Target, the HeH/LEM domain: MAILINRTNHAIFFGSTMLVPARPTEVVGKLTDIKKQYPGIASAMTNGLIESVTAKAAAEALSELASKTLEEIQAYAKEKGIDLTGKTTKEEMLAAVSGV

Starting nanobody, numbered sequentially along its chain: QVKLQESGGGLVQPGESLTLSCAVSVRGLIVGPMGWYRQAPGKQREMVASISRGGGTKYLDSVKGRFTVSRDNTKNTVKLQMNSLKPEDTAIYYCNALLSRDGISWLYWGQGTQVTVSS

This is the structural model for those sequences.
């Protein structure tokens, strides 16, 4: 398992995975295998656009997102380019920005 | 540098038409699916129409039959023809695109263009 953070303001997609901005995301497989399968991930990590993080850092980032109000979640999604289409509750929107 | 630039918004009367256009300026990336989204004040951003690189389209139910999305892959533009406009179509309209290289895609948004249908 690798935990990746998207350091850009743009959602990033590879395979069936979406990396929302600032959201730590668990990705199945070894990081070395992911980089081989998706050369764009390797390039993005070299350029500081995607970062591999510890479980502690991931938990801290998730806790910060979860404490946001509904208005802050909507503003964050707009700023980061995260699609909230069809989401109407705080729980749905938080799930969308959290990758669940 | 990637830039998405919308144009064609404005103030119109109910029943009138507008055409929105979005140009994607990019080097070294393939422009994949493109879409149009809208956000009215105090409401959530919603998908209005999308179009795949191959021309497959999808529409919000409330705009089917009134709006038509199209794209020109040589110019990397997407257009939204909006007919029979209603006051409830009033919103900021955003285009987006997935740009791809090396097995990874990036979602980019435009700045938005205002469409106002007077009541």
């Amino acid at each position: 398992m690798a935990i990746l953070i998207n350091r850009t303001n743009h959602a990033i997609f590879f395979g069936s995975t979406m990396l929302v901005p600032a959201r730590p995301t668990e990705v199945v497989g070894k990081l070395t295998d992911i980089k081989k399968q998706y050369p764009g991930i390797a390039s993005a990590m070299t350029n500081g656009l995607i970062e591999s993080v510890t479980a502690k850092a991931a938990a801290e980032a998730l806790s910060e997102l979860a404490s946001k109000t509904l208005e802050e979640i909507q503003a964050y999604a707009k700023e980061k380019g995260i699609d909230l289409t069809g989401k109407t509750t705080k729980e749905e929107m938080l799930a969308a920005v959290s990758g669940v | 540098q990637v830039k998405l630039q919308e144009s064609g918004g404005g103030l119109v009367q109910p029943g009138e038409s507008l055409t929105l256009s979005c140009a994607v300026s990019v080097r070294g990336l393939i422009v994949g699916p493109m879409g149009w989204y809208r956000q009215a004040p105090g409401k959530q951003r919603e998908m209005v129409a999308s179009i795949s690189r191959g021309g497959g389209t999808k529409y919000l139910d409330s705009v089917k039959g009134r709006f038509t999305v199209s794209r020109d892959n040589t110019k990397n533009t997407v257009k939204l023809q909006m007919n029979s406009l209603k006051p409830e179509d009033t919103a900021i309209y955003y285009c987006n695109a997935l740009l791809s290289r090396d097995g990874i895609s990036w979602l980019y948004w435009g700045q938005g263009t205002q469409v106002t249908v007077s009541s």

All structures and outcomes here are predictions from computation, and none has been checked by experiment.

## Mutant 1: positions 102, 105 and 108

The nanobody's CDR3 loop receives serine in place of Asp102, threonine in place of Ser105 and phenylalanine in place of Tyr108. Asp102 rests on target Pro39 and shares a backbone hydrogen bond with target Gly40. Ser105 pairs backbones with target Phe13, and Tyr108 lies against target His10.

The mutant is a far poorer predicted binder than the starting design. It has no reliable pose, and the three effects cannot be separated.

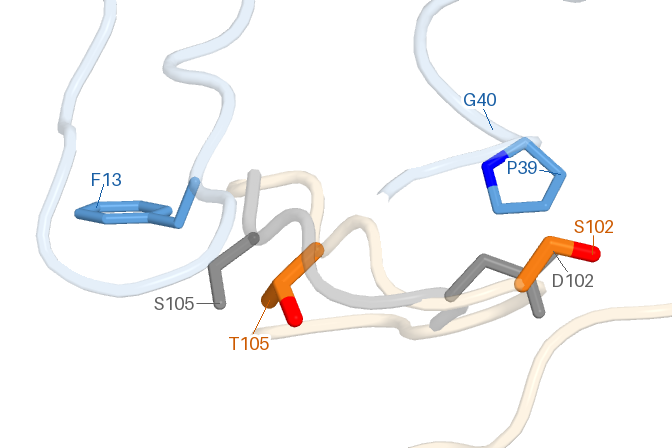
Serine replaces Asp102 and threonine replaces Ser105 near target Phe13, Pro39 and Gly40, with old side chains gray, new ones orange and target residues blue. These views use one predicted model apiece and draw its polar contacts as dashes; the text goes by what most predictions agree on, which may be fewer bonds.

## Mutant 2: position 105

Isoleucine goes in place of Ser105, the backbone partner of Phe13 on a target strand.

The predicted loss is large, and the binding position becomes uncertain. Isoleucine, like the threonine in mutant 1, branches close to the backbone and may crowd this pairing.

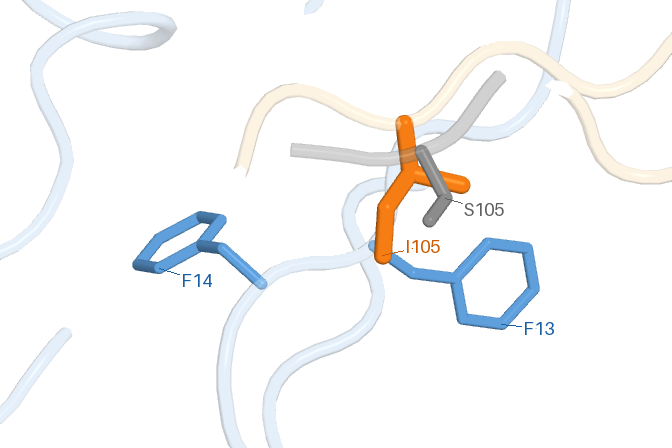
Isoleucine in place of Ser105, overlaid on the earlier pose beside target Phe13 and Phe14.

## Mutant 3: positions 98, 104 and 108

CDR3 takes alanine in place of Leu98, valine in place of Ile104 and serine in place of Tyr108. Leu98 touches target Phe13, Ile104 meets target Ile12, Gly40 and Ile41, and Tyr108 contacts target His10.

Predicted affinity is lower, and no dependable pose emerges. Shrinking three side chains together may remove too much packing surface.

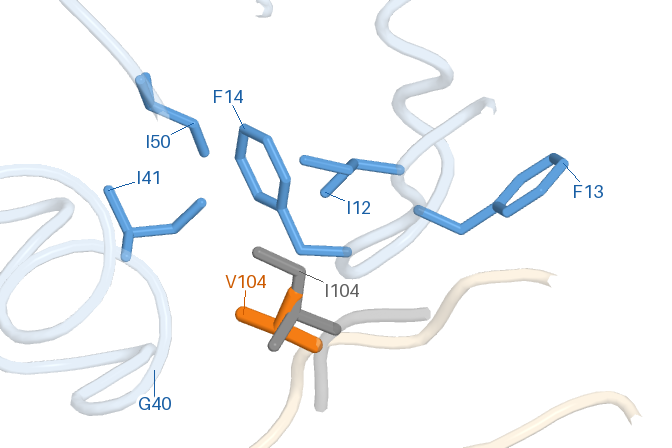
Valine in place of Ile104, with target Ile12, Phe13, Phe14, Gly40, Ile41 and Ile50.

## Mutant 4: positions 102, 104 and 107

This mutant has isoleucine in place of Asp102, threonine in place of Ile104 and tyrosine in place of Leu107. The first two sit around target Gly40. Leu107 leans on target Ala11, and its backbone hydrogen-bonds to target His10 and Ala11.

The set is expected to hurt badly, and the pose is again unresolved. Putting a polar hydroxyl into the hydrophobic contact at 104 is one possible cause.

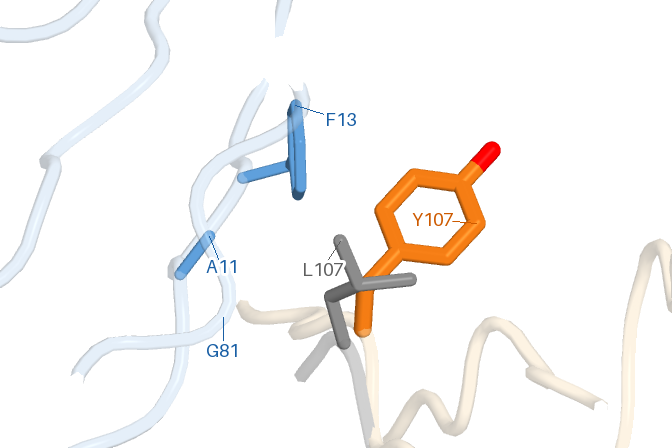
Tyrosine in place of Leu107, overlaid on the earlier pose with target Ala11, Phe13 and Gly81.

## Mutant 5: positions 106 and 107

Here we put tyrosine in place of Trp106 and methionine in place of Leu107. Trp106 spans target Thr8, Ile12, Ala44 and Leu49, while Leu107 sits on target Ala11.

The pair is predicted to stabilize the complex, making this the best design so far. Tyr106 retains target Ile12 and Leu49. Met107 keeps the backbone hydrogen bonds and shifts its side chain to target Phe13. A smaller ring or a more flexible neighbor may fit this strand better, but neither is tested alone.

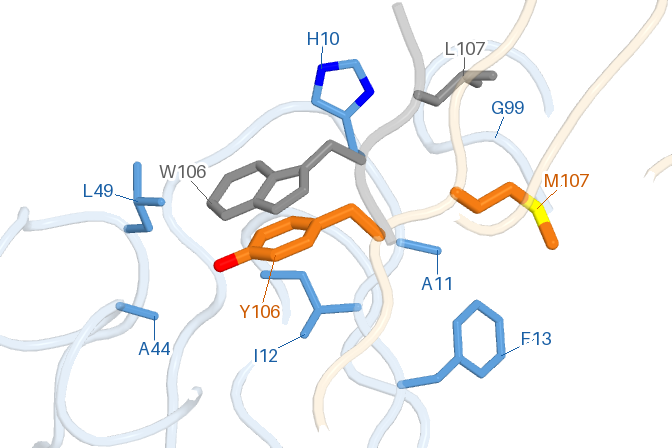
Tyrosine replaces Trp106 and methionine replaces Leu107, amid target residues including Ala11, Ile12, Phe13 and Leu49.

## Mutant 6: position 102

Building on mutant 5, we try phenylalanine in place of Asp102, next to target Pro39 and Gly40 in a helix.

Predicted affinity is much lower. The packing and backbone hydrogen bond both persist, so the contacts do not explain the drop. Aspartate's charge or compactness may matter.

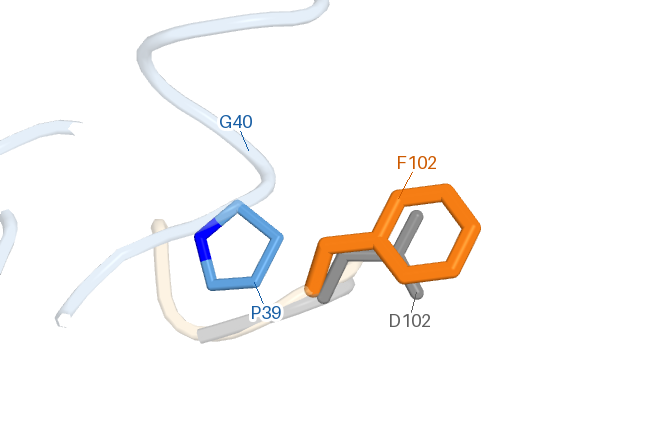
Phenylalanine in place of Asp102, beside target Pro39 and Gly40.

## Mutant 7: position 104

The only change is valine in place of Ile104, which touches target Ile12, Gly40 and Ile41.

This is a better predicted binder and becomes the best design so far. Val104 gives up target Ile12 but keeps the other two. One carbon less may suit the tight space against the helix, which suggests that mutant 3 suffered from its other changes.

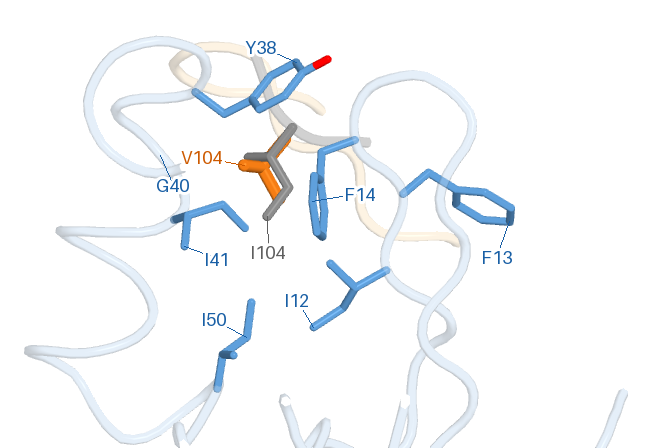
Valine in place of Ile104, among target residues including Ile12, Gly40 and Ile41.

## Mutant 8: positions 29, 32 and 98

CDR1 gets tyrosine in place of Leu29 and asparagine in place of Gly32, where neither old residue has a lasting target contact. CDR3 gets phenylalanine in place of Leu98, against target Phe13.

The result is a predicted gain, and all three carry forward in the best design so far. The CDR1 pair still makes no stable contact, while Phe98 meets target Phe13, plausibly a favorable pairing of aromatic rings. Nanobody Met107 moves from target Phe13 to Ala11, and framework Gln44 loses a contact with target Asp83. The credit cannot yet be divided.

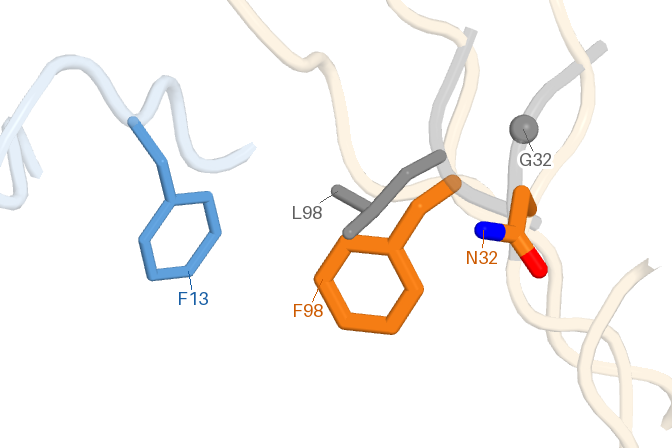
Phenylalanine in place of Leu98 and asparagine in place of Gly32, with target Phe13.

## Mutant 9: positions 101, 103 and 106

Next come serine in place of Arg101, asparagine in place of Gly103 and phenylalanine in place of Tyr106. Arg101 grazes target Gly40, and Gly103 brushes target Phe13, Phe14, Gly15 and Tyr38. Tyr106 covers target Ile12 and Leu49.

Together they are predicted to destabilize the complex. Ser101 and Phe106 keep the old contacts, and Asn103 even adds packing on target Tyr38 and a hydrogen bond to the backbone of target Gln37. The cost may lie elsewhere, perhaps in glycine's lost flexibility.

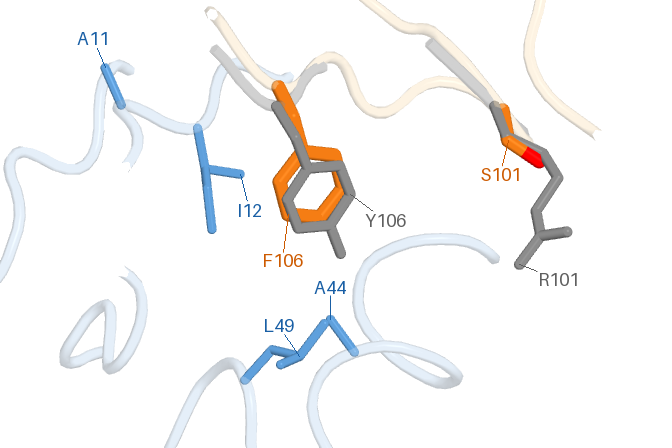
Phenylalanine in place of Tyr106 and serine in place of Arg101, with target Ala11, Ile12, Ala44 and Leu49.

## Mutant 10: position 103

Still working from mutant 8, we put proline in place of Gly103, which lightly touches the target around Phe14 and Tyr38.

This is expected to hurt greatly, and no trustworthy pose results. The loop may need a backbone shape that glycine allows and proline's ring forbids.

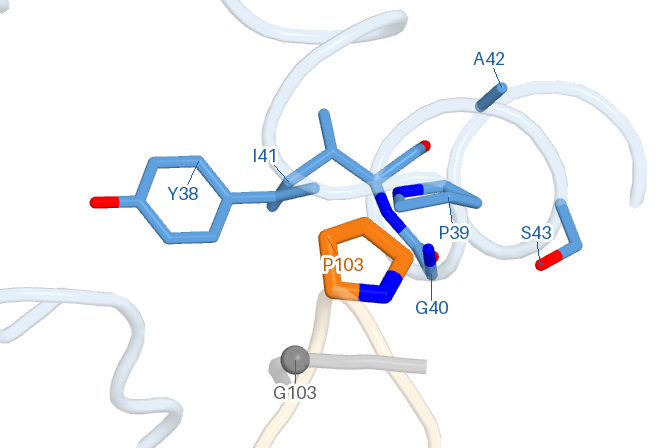
Proline in place of Gly103, overlaid on the earlier pose near target Tyr38 through Ser43.

## Mutant 11: position 104

Histidine goes in place of Val104, which nestles against target Gly40 and Ile41.

A large predicted loss follows, with no well-defined pose. A polar ring probably fits poorly in this small hydrophobic space.

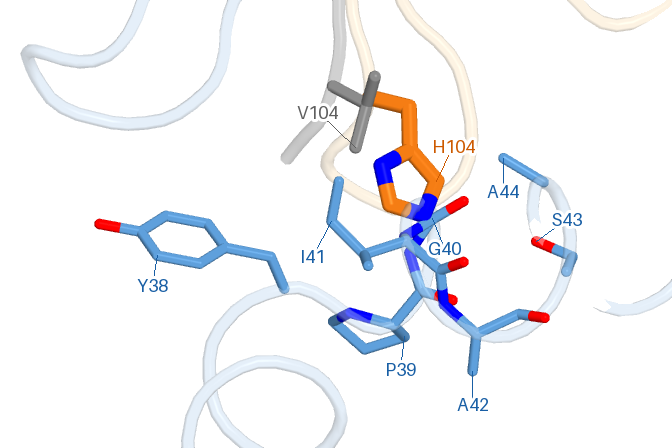
Histidine in place of Val104, overlaid on the earlier pose near target Tyr38 through Ala44.

## Mutant 12: positions 104, 106 and 108

The changes are isoleucine in place of Val104, leucine in place of Tyr106 and histidine in place of Tyr108. The old residues contact, respectively, target Gly40 and Ile41, target Ile12 and Leu49, and target His10.

This is a much poorer predicted binder. Ile104 adds target Ile12 and Phe14, and His108 hydrogen-bonds to target His10. Leu106, however, only skims target Ala11 and Ile12, so losing the ring's coverage may outweigh those additions.

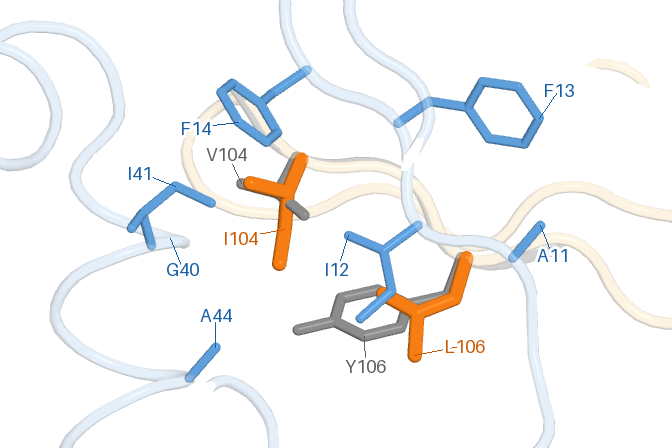
Isoleucine replaces Val104 and leucine replaces Tyr106, near target residues including Ala11, Ile12, Gly40 and Ile41.

## Mutant 13: positions 102 and 108

We combine phenylalanine in place of Asp102, by target Pro39 and Gly40, with arginine in place of Tyr108, on target His10.

Predicted affinity is far lower. Both positions keep their contacts, and nanobody Tyr106 reaches target His10, but Met107 loses its hydrogen bond to that residue. Given mutant 6, Phe102 alone could account for the loss.

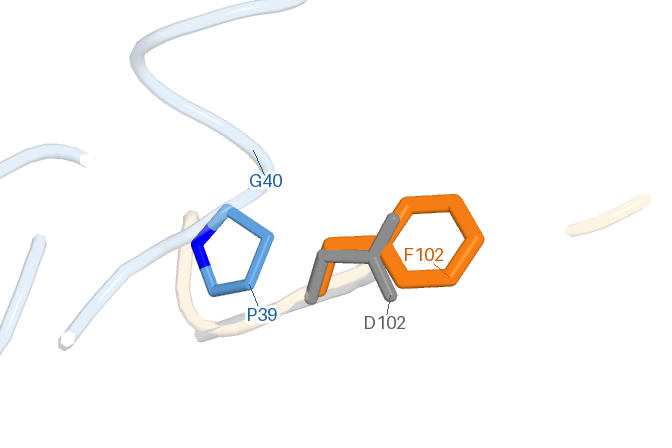
Phenylalanine in place of Asp102, with target Pro39 and Gly40.

## Mutant 14: positions 104 and 107

Two starting residues return, isoleucine in place of Val104 and leucine in place of Met107. Val104 lies on target Gly40 and Ile41. Met107 rests on target Ala11 and hydrogen-bonds to it and to target His10.

The pair is expected to hurt. Ile104 regains target Ile12, while Leu107 turns toward target Phe13 and loses the His10 bond. The outcome fits the preference for valine in mutant 7, though leucine may contribute.

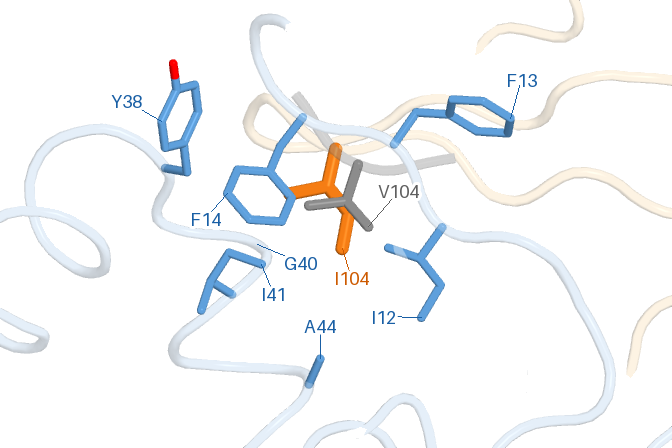
Isoleucine in place of Val104, among target residues including Ile12, Gly40 and Ile41.

## Mutant 15: positions 52 and 98

CDR2 takes glycine in place of Ser52, which has no persistent target contact, and CDR3 takes leucine in place of Phe98, on target Phe13.

The outcome is a predicted loss. Gly52 also lacks steady contact. Leu98 still touches target Phe13, and nanobody Met107 swings there from target Ala11. Losing the aromatic pairing is a likely reason, though two changes leave room for doubt.

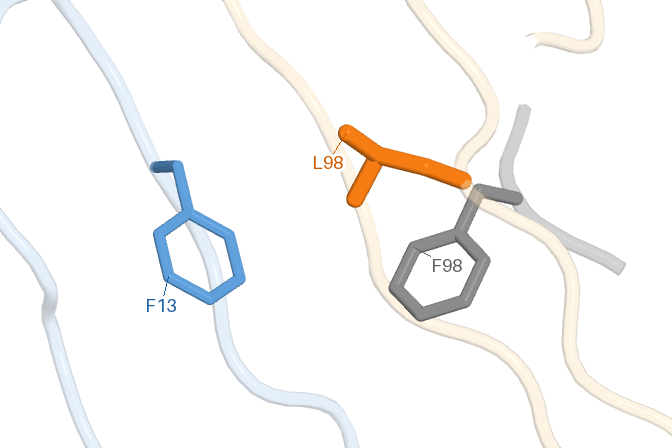
Leucine in place of Phe98, beside target Phe13.

## Mutant 16: positions 102, 106 and 108

This mutant carries glutamate in place of Asp102, phenylalanine in place of Tyr106 and arginine in place of Tyr108. The old residues meet, in turn, target Pro39 and Gly40, target Ile12 and Leu49, and target His10.

The set is predicted to destabilize the complex severely. Glu102 adds a hydrogen bond to target Ser43, and Phe106 joins Arg108 against target His10. Nanobody Met107 gains target Phe13 but loses its His10 bond. That bond also vanishes in mutant 13, so Arg108 may disturb the neighboring backbone.

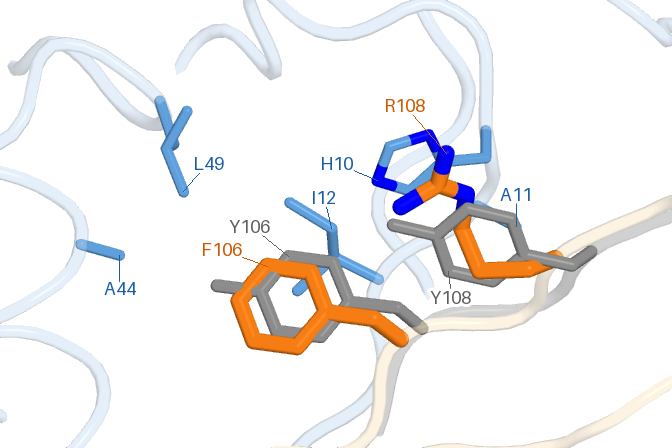
Phenylalanine in place of Tyr106 and arginine in place of Tyr108, with target His10, Ala11, Ile12, Ala44 and Leu49.

## Mutant 17: position 98

Leucine in place of Phe98, against target Phe13, is now tried alone.

Predicted affinity is lower. Leu98 keeps the contact, and nanobody Met107 again moves from target Ala11 to Phe13. This isolates a benefit of Phe98, whose ring probably covers target Phe13 better than leucine can.

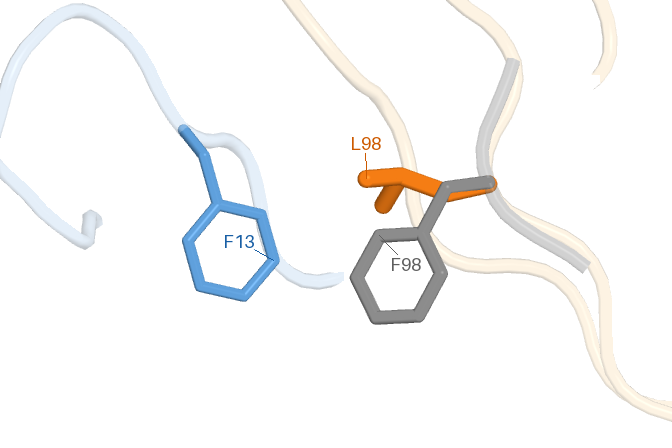
The single change of leucine in place of Phe98, with target Phe13.

## What the target wants

The best design overall is mutant 8, a far better predicted binder than the start, with a confidently modelled interface. It carries Tyr29, Asn32, Phe98, Val104, Tyr106 and Met107.

Final sequence: QVKLQESGGGLVQPGESLTLSCAVSVRGYIVNPMGWYRQAPGKQREMVASISRGGGTKYLDSVKGRFTVSRDNTKNTVKLQMNSLKPEDTAIYYCNAFLSRDGVSYMYWGQGTQVTVSS

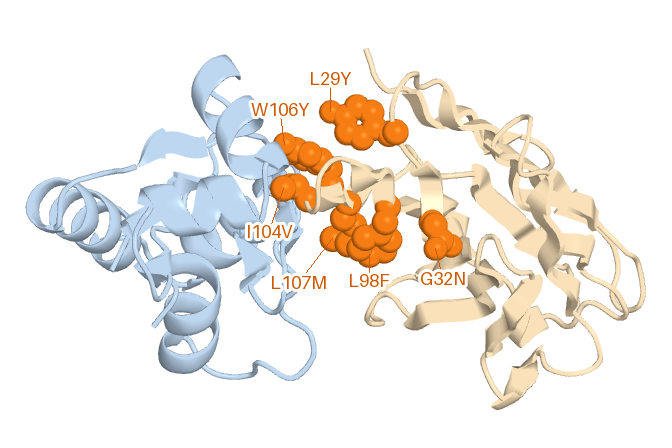
The whole final complex, with the target pale blue, the nanobody pale orange and side chains that differ from the start as orange spheres.

The predictions favor an interface carried by CDR3, with framework Gln44 adding a contact to target Thr85. Nanobody positions 102, 105 and 107 supply backbone hydrogen bonds to target Gly40, Phe13, His10 and Ala11. Aspartate is favored at 102, flexible glycine at 103 and small serine at 105.

For packing, the clearest predicted preferences are phenylalanine at 98, against target Phe13, and compact, hydrophobic valine at 104, against target Gly40 and Ile41. Tyrosine at 106 over target Ile12 and Leu49, methionine at 107 on target Ala11 and tyrosine at 108 on target His10 are supported only by mutants with several changes.

The predictions argue against phenylalanine at 102, proline at 103, histidine at 104 and isoleucine at 105. Extra contacts alone are a poor guide, since several mutants add them and still lose predicted affinity.